# Nanobody changes against the carrier domain-containing protein of *Pseudoalteromonas luteoviolacea*

The target was a carrier domain-containing protein, possibly shown here as one domain of a longer chain. The binder was a nanobody of 124 residues.

Target sequence: MKDIEQTVLALCQEILNLESVSLQDDFFDIGGDSLSAIKLLSRTDALYGEDALTADALFEDGRLGAVAEFITQNQTATA

Starting nanobody sequence: QVQLQESGGGLVQAGGSLKLSCTASGLTISNFYMGWFRQIARKKREFVASIRRRRGTTNYLDSVKGRFIISRDDAKNTLYLQMNSLKPEDTAVYYCAAFGYYYEGGYGIGLDYWGQGTQVTVSS

Backbone model:
């Protein structure tokens, strides 16, 4: 969980070109849009497998902590 | 070197159809999150459609749902956009894009590539 949290934060910092982000930030509130969402999804696909994060989940709850939790649950469920 | 080359644009009357192609070299499209974007002069590029790497899950801009169909042919390394029931508001330059991620040794970098664009003009 903490490794996935740190990865999500780092990815969002890079994609959105921000100096810092937190788990409480909402991806779309801090500058995310459809293009940056596709970039995020492409990276989580590469790292955690396709559909580890989904567009529906991201748009439903864009808080970075919630994103990390969604990915974690998908990793744990396949174990 | 990576290259995405769009083709199939042109002038068409409202209600008509066009099929855009995007042929890739230097990358394998089935390893990338592929998409089509469009741009009217000096405005930000607008998302049109995307198709995911392996399972091919598609997403569409609401205003093109039911009219546009994204697809790909992995053997030809080519992405397609079938555009039906075209409207004057669909007039734009259409761009093919590929979004990937290279990860090795705890280090990762985005691999984001764009084509040069193809003009689609829909007359009323």
């Amino acid at each position: 969980m903490k490794d996935i949290e740190q990865t999500v934060l780092a990815l969002c910092q890079e994609i959105l070109n921000l100096e810092s982000v937190s788990l409480q930030d909402d991806f779309f509130d801090i500058g995310g849009d459809s293009l940056s969402a596709i970039k995020l999804l492409s990276r989580t696909d590469a790292l955690y497998g396709e559909d580890a994060l989904t567009a529906d989940a991201l748009f439903e709850d864009g808080r970075l902590g919630a994103v990390a939790e969604f990915i974690t649950q998908n990793q744990t469920a396949t174990a | 070197q990576v290259q995405l080359q769009e083709s199939g644009g042109g002038l068409v009357q409202a209600g008509g159809s066009l099929k855009l192609s995007c042929t890739a070299s230097g990358l394998t499209i089935s390893n990338f999150y592929m998409g089509w974007f469009r741009q009217i002069a000096r405005k930000k590029r607008e998302f049109v459609a995307s198709i995911r790497r392996r399972r091919g899950t598609t997403n569409y801009l609401d205003s093109v749902k039911g009219r546009f169909i994204i697809s790909r042919d992995d053997a030809k390394n080519t992405l397609y956009l079938q555009m039906n029931s075209l409207k004057p508001e669909d007039t734009a330059v259409y761009y093919c894009a590929a979004f990937g991620y290279y990860y090795e040794g705890g280090y990762g970098i985005g691999l984001d590539y764009w084509g040069q664009g193809t003009q689609v003009t829909v007359s009323s």

Structures and binding outcomes alike were computed, and nothing here was measured. Residues are numbered sequentially along each chain, not by an antibody scheme.

## The site

The nanobody sat on a mostly helical face of the target with three kinds of surface. The greasy part was built from the target's L35, I38, L41 and L47, with L11, A46, A55 and F59 around it. The target's K39 and R43 added positive charge, and its D45, E50 and D51 formed an acidic edge. In the starting model, the binder's CDR1 residue Y33 and CDR3 residues F99, Y101 and Y103 covered greasy ground, helped by framework residues F37, F47 and W114. The CDR2 arginines faced the acidic edge, and D112 in CDR3 faced the two basic residues. Each design below was compared with the baseline, meaning the best design up to that point.

## Y33H, R55G, Y101R and Y103W

This design changed all three loops. Y33 had rested on the target's I38, L41 and S42, and Y101 on its L11, R43, A46 and L47. Y103 touched L47. R55 paired its charge with D51 and held E50 through its backbone.

Together, the four changes were expected to weaken the complex with the target greatly. The baseline stayed as it was. The model gave no reliable placement, so no new contacts could be read. One likely problem was Y101R, which put a positive charge where the old ring had lain beside the target's own R43.

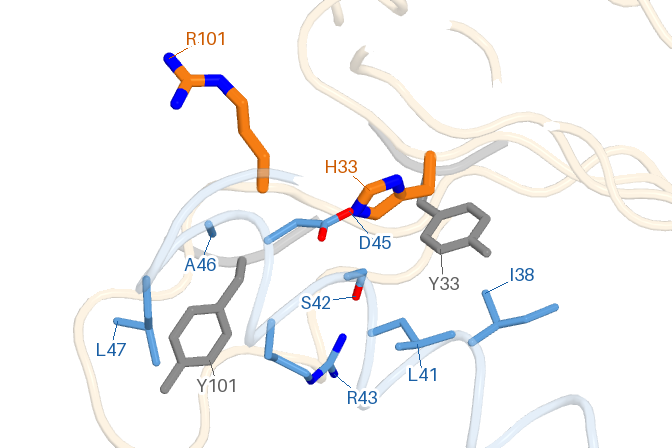
Y101R and Y33H, with old side chains gray, new ones orange and the target's I38, L41, R43 and L47 among the residues in blue, the variant laid onto the earlier design's pose. Only one of the repeated predictions is pictured each time, with dashes for its possible hydrogen bonds; some don't hold up in repeat predictions, and the text doesn't count them.

## S50L and Y103W

S50, in CDR2, only grazed the target's I38. Y103, in CDR3, lay against L47.

For the binder in complex with the target, the S50L and Y103W variant was predicted to be an affinity-reducing change, by a plain margin. The baseline was kept. The interface could not be modelled with confidence, so the contacts do not explain the loss. Both new side chains were larger, and the added bulk may have fitted poorly.

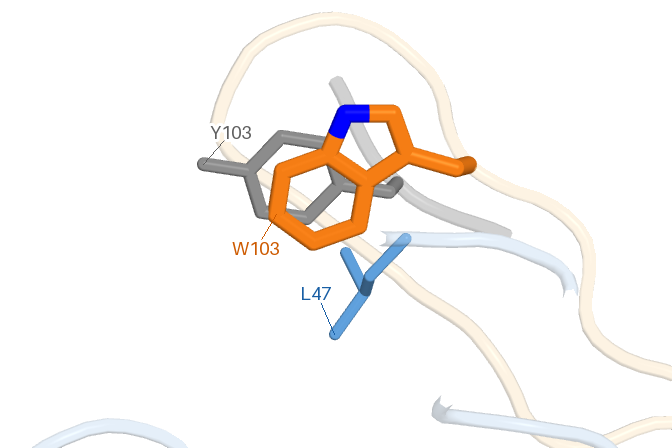
Y103W beside the target's L47.

## Y33S, F99H, G100V and D112T

Y33 still covered the target's I38, L41 and S42. F99 lay on L35, I38 and K39, G100 sat at the margin near S42 and R43, and D112 formed salt bridges with K39 and R43.

After these four changes, the binder was predicted to show a large loss in affinity relative to the baseline, which therefore stood. The modelled pose was too uncertain to give contacts. A plausible reason is that serine and histidine offered less greasy surface than the tyrosine and phenylalanine they replaced.

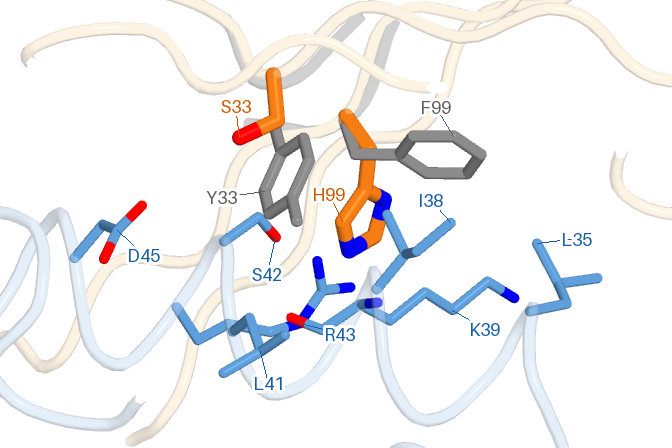
F99H and Y33S near the target's L35, I38, K39 and L41, the variant laid onto the earlier design's pose.

## Y33N, R54A, R55Y and D112Y

Besides Y33 and D112, with the contacts already described, this design changed two neighbors in CDR2. R54 held the target's E50 through its backbone. R55 did the same, and its side chain also paired with D51.

The combination was expected to weaken the complex with the target by a large margin, and the baseline did not move. No trustworthy interface came out of the model. Polar asparagine was probably a poor match for the greasy I38 and L41, though the other three changes may have mattered as much.

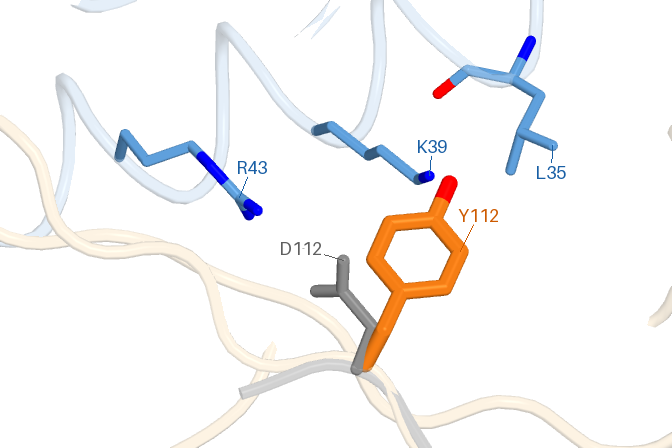
D112Y near the target's L35, K39 and R43, the variant laid onto the earlier design's pose.

## Y33L and R55T

Here the CDR1 ring touching the target's I38, L41 and S42 became leucine. In CDR2, the arginine paired with D51 became the short, neutral threonine.

For the binder in complex with the target, the Y33L and R55T variant was predicted to be an affinity-enhancing change, a plain gain. It became the baseline. L33 kept its contact with L41 and S42 but gave up I38. T55 kept the backbone hydrogen bond to E50 and added one from its side chain, while R53 gained a salt bridge with E50. Leucine's greasy side chain probably suited L41, but the two changes were not separated.

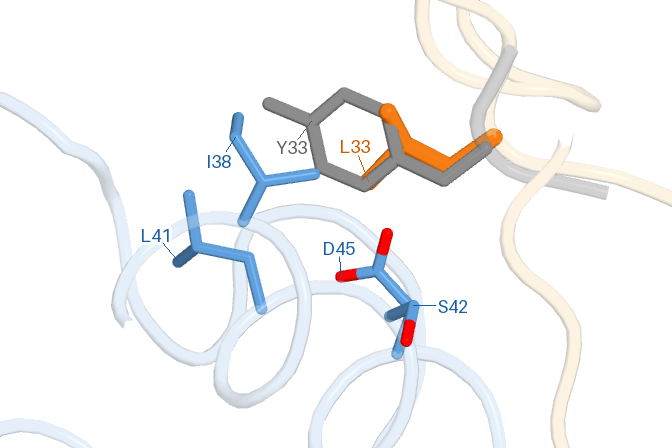
Y33L near the target's I38, L41, S42 and D45.

## F99R and G110F

F99 covered the target's L35, I38 and K39. G110, also in CDR3, came just within reach of R43.

After F99R and G110F, the binder was predicted to show a large loss in affinity relative to the baseline, and neither change was kept. The new contacts could not be resolved. Arginine at 99 likely set a positive charge on greasy ground and close to the target's K39.

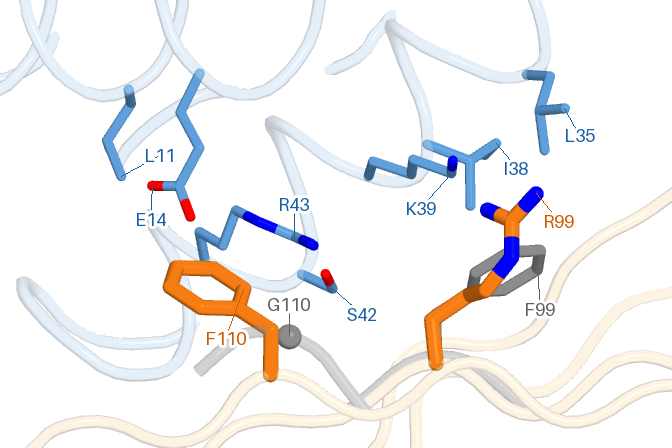
G110F and F99R near the target's L35, I38, K39 and R43, the variant laid onto the earlier design's pose.

## R53H, R54G, G100Y and Y101R

R53 held the target's E50 by its backbone and by a salt bridge, and R54 by its backbone alone. G100 skirted S42 and R43. Y101 lay on R43, A46 and L47.

This set was expected to weaken the complex with the target greatly, so the baseline remained. The model could not place the variant dependably. As in the earlier design with Y101R, like charges at binder position 101 and the target's R43 are a probable cause, but not an isolated one.

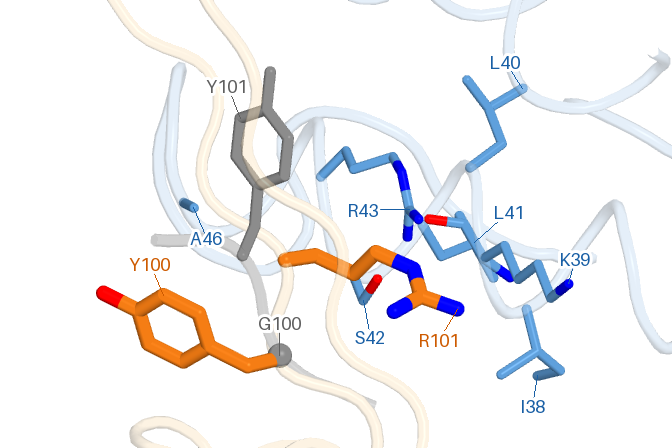
Y101R and G100Y near the target's S42, R43 and A46, the variant laid onto the earlier design's pose.

## R52Y and R53K

R52 was the busiest CDR2 residue. Its side chain formed salt bridges with the target's D45 and D51 and a hydrogen bond to the backbone of L53. Beside it, R53 paired with E50.

For the binder in complex with the target, the R52Y and R53K variant was predicted to be a strongly affinity-reducing change. The baseline was unchanged, and no dependable contacts were available. With neutral T55 nearby, losing the charge at 52 may have left the acidic edge poorly paired.

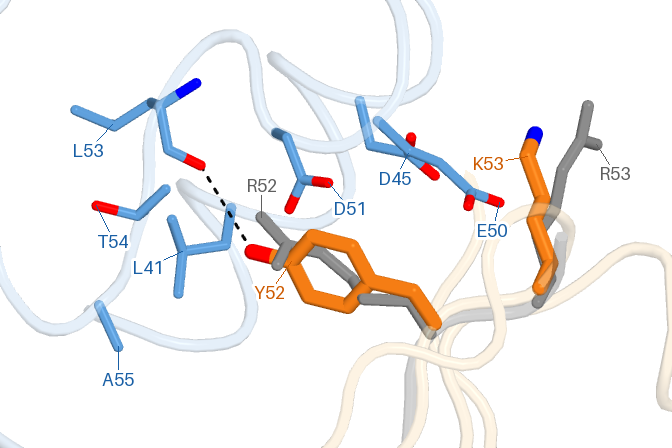
R52Y and R53K near the target's D45, E50, D51 and L53.

## R52K and R53K

The same two arginines, with the same contacts, both became lysine. This kept their positive charge on a differently shaped side chain.

After R52K and R53K, the binder was predicted to show parity in affinity with the baseline, so the arginines were retained. K52 kept its salt bridges with the target's D45 and D51 but lost the hydrogen bond to the backbone of L53. K53 kept its backbone bond to E50 without the salt bridge. Preserved charge at 52 probably accounts for the similar result.

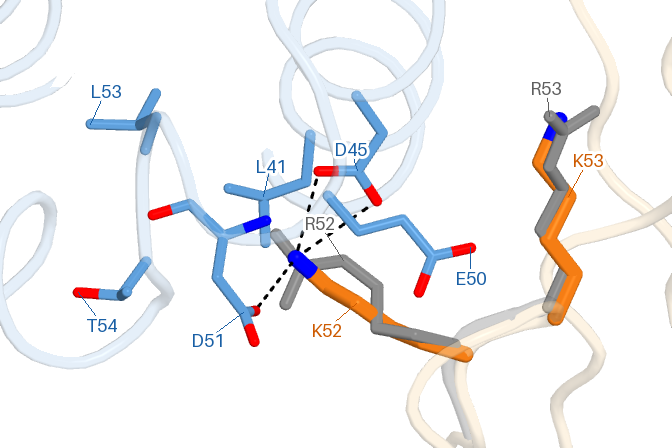
R52K and R53K near the target's D45, E50, D51 and L53.

## T57R and F99E

T57, at the far end of CDR2, hydrogen-bonded to the target's D51. F99 covered L35, I38 and K39.

The pair was expected to weaken the complex with the target, a plain loss rather than a large one. The baseline held. R57 formed a salt bridge with D51, and R52 gained contacts with E50. E99, however, touched only I38 and made a backbone hydrogen bond to S42, while D112 lost its salt bridge with R43. An acid in place of a greasy ring was likely the costly part.

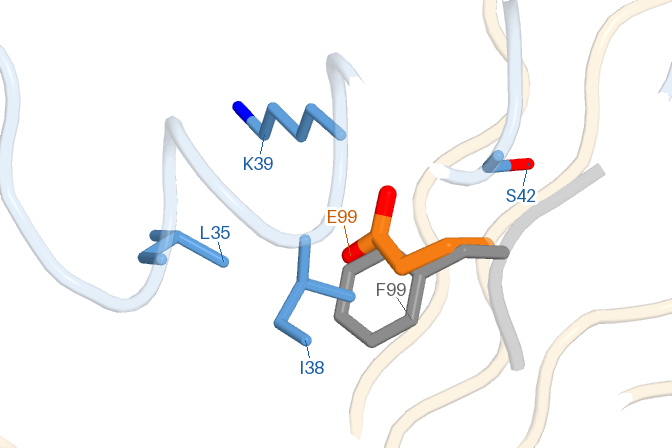
F99E near the target's L35, I38, K39 and S42.

## R52N and Y101N

R52 still bridged the target's D45 and D51, and Y101 still lay on R43, A46 and L47. Asparagine replaced both.

For the binder in complex with the target, the R52N and Y101N variant was predicted to be an affinity-reducing change of large size, and the baseline stayed in place. Its interface was not modelled reliably. Y101N removed an aromatic ring from a partly greasy patch, which may have contributed alongside the lost charge at 52.

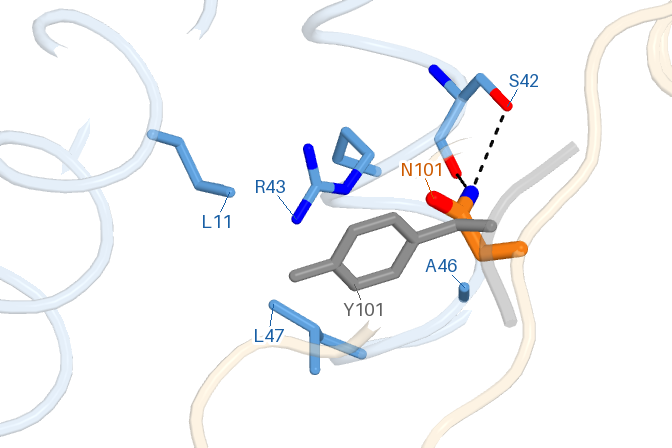
Y101N near the target's R43, A46 and L47.

## L33E and G110R

L33 touched the target's L41 and S42, while G110 sat at the edge of R43. Both new residues were charged.

After L33E and G110R, the binder was predicted to show a large loss in affinity relative to the baseline, which kept L33 and G110. The variant had no well-defined pose. Both charges looked badly placed, with an acid facing greasy L41 and a base close to R43.

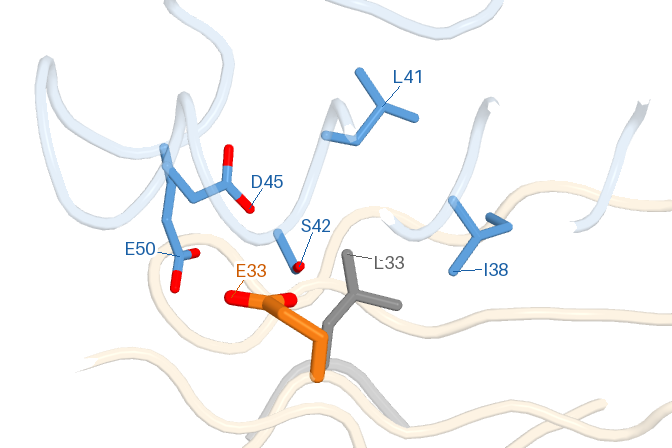
L33E near the target's I38, L41, S42 and D45, the variant laid onto the earlier design's pose.

## R52L, R53H, Y101F and D112N

This design altered both charged regions of the binder. R52 paired with the target's D45 and D51, R53 with E50, and D112 with K39 and R43. Y101F removed only a hydroxyl from the ring on R43, A46 and L47.

The four changes were expected to weaken the complex with the target greatly, and the baseline was retained. The model did not define the new interface. Leucine at 52 could not pair with the acidic residues, a likely handicap while T55 was also neutral.

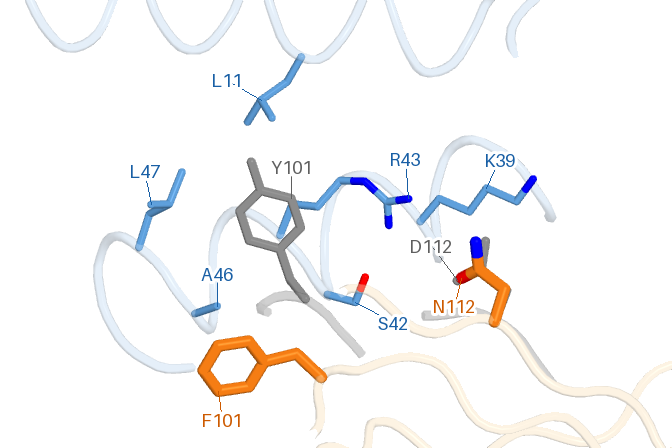
Y101F and D112N near the target's K39, R43, A46 and L47, the variant laid onto the earlier design's pose.

## F99L and Y101F

Both changes were conservative on paper. F99 lay on the target's L35, I38 and K39, and Y101 on R43, A46 and L47.

For the binder in complex with the target, the F99L and Y101F variant was predicted to be an affinity-reducing change, and the drop was large. The baseline kept both original residues. No confident contacts explain the size of the loss. Leucine is greasy but lacks a ring, so aromatic surface at 99 may have mattered.

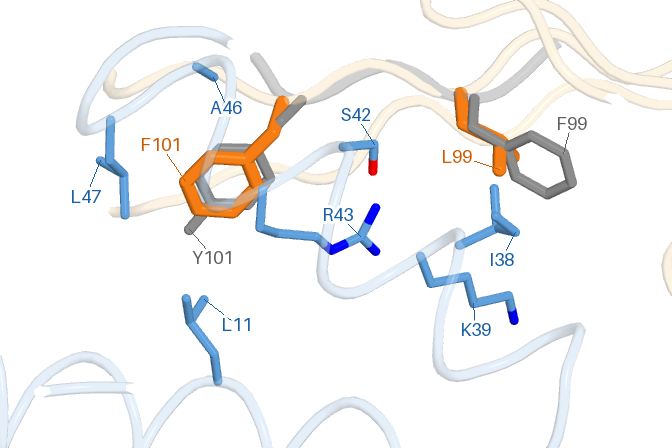
Y101F and F99L near the target's I38, K39, R43 and L47.

## R53S and N59W

R53 held the target's E50 through its backbone and a salt bridge. N59, in CDR2, scarcely reached A55.

After R53S and N59W, the binder was predicted to show a plain gain in affinity over the baseline, and the design replaced it. W59 spread over the target's S34, A37, L41, A55 and F59. S53 kept the backbone hydrogen bond to E50 and added one from its side chain. L33 also regained I38. The large greasy surface of tryptophan probably helped, although R53S was not tested apart from it.

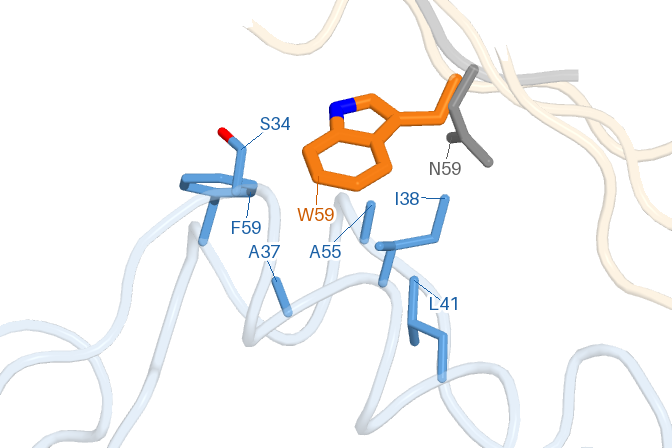
N59W near the target's S34, A37, L41, A55 and F59.

## R52S, T55R, G110D and D112I

R52 paired with the target's D45 and D51, and T55 hydrogen-bonded to E50 and D51. G110 lay at the fringe of R43, and D112 formed a salt bridge with K39.

The four changes were expected to strengthen the complex with the target, again by a plain margin, and all became part of the baseline. S52 hydrogen-bonded to E50, R55 formed a salt bridge with D51, D110 paired with R43, and I112 lay against K39. The charge pairing appeared to have moved rather than vanished, which may be why losing R52 and D112 was tolerated.

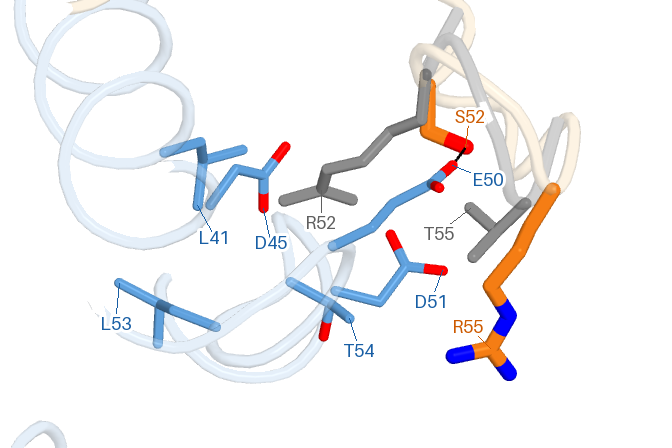
R52S and T55R near the target's D45, E50, D51 and L53.

## T57H and F99Q

T57 hydrogen-bonded to the target's D51, and F99 now lay on L35 and I38.

For the binder in complex with the target, the T57H and F99Q variant was predicted to be an affinity-reducing change, again a large one. The baseline was left alone. The pose was too uncertain to read. Polar glutamine was probably a weak substitute for a greasy ring over L35 and I38.

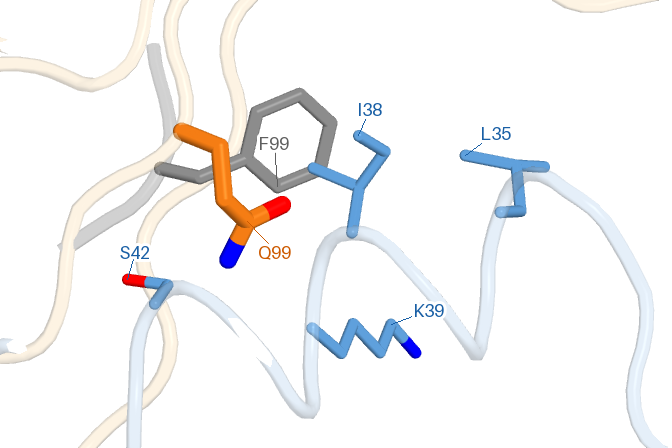
F99Q near the target's L35, I38, K39 and S42.

## S52R and S53K

Two CDR2 serines became basic residues. S52 hydrogen-bonded to the target's E50 through its side chain, and S53 did so through its backbone.

After S52R and S53K, the binder was predicted to show a large loss in affinity relative to the baseline, so both serines stayed. Yet R52 regained salt bridges with D45 and D51 and the hydrogen bond to the backbone of L53, K53 kept its backbone bond to E50, and W59 touched L41 again. These contacts do not explain the loss.

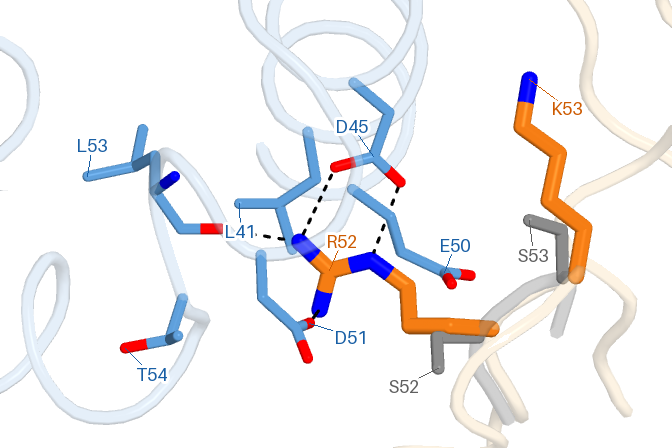
S52R and S53K near the target's D45, E50, D51 and L53.

## The final design

The best design overall was the one that introduced R52S, T55R, G110D and D112I. Relative to the start, it carried Y33L, R52S, R53S, N59W, G110D and D112I, with R55 back to its original identity. Its predicted affinity was far better than the starting design's, and its modelled interface was confident.

Final nanobody sequence: QVQLQESGGGLVQAGGSLKLSCTASGLTISNFLMGWFRQIARKKREFVASISSRRGTTWYLDSVKGRFIISRDDAKNTLYLQMNSLKPEDTAVYYCAAFGYYYEGGYGIDLIYWGQGTQVTVSS

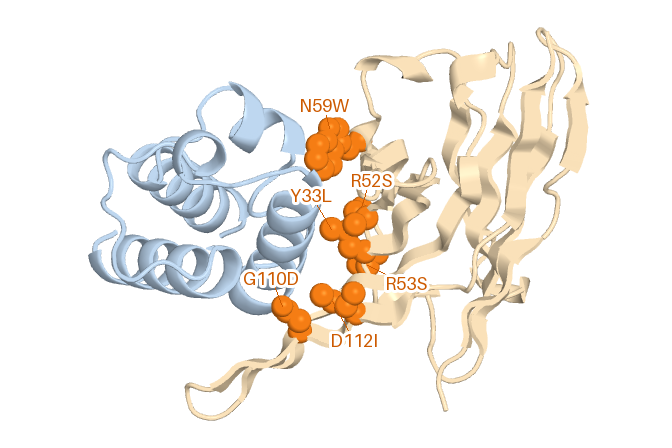
The whole final complex, with the target pale blue, the binder pale orange and the side chains that differ from the start shown as orange spheres.

## What this target wants from a binder

The predictions favor a greasy core with matched charges around it. Binder position 99 should stay phenylalanine. Histidine, arginine, glutamate, leucine and glutamine all appeared in losing designs, though never alone. Position 33 favors leucine near the target's I38 and L41, while polar or acidic replacements appeared only in losses. Tryptophan at 59 is favored over the patch around A37, A55 and F59, with the caution that it arrived with R53S.

Tyrosine is the safe choice at 101, near the target's R43, A46 and L47. Arginine, asparagine and even phenylalanine there all came in losing combinations. Y103 is also best left alone, since tryptophan appeared only in losses.

At the acidic edge, CDR2 needs a balanced set of partners rather than as many positive charges as possible. With T55, lysine could stand in for R52, but designs with a neutral residue at 52 lost. With R55 pairing with D51, serine at 52 was part of a gain. Restoring a basic residue there, together with K53, was predicted to be costly for reasons the contacts do not show.

Near the target's R43, an acid at 110 is favored over arginine or phenylalanine. With D110 present, isoleucine at 112 was accepted. Because these changes came together, their separate contributions remain unknown.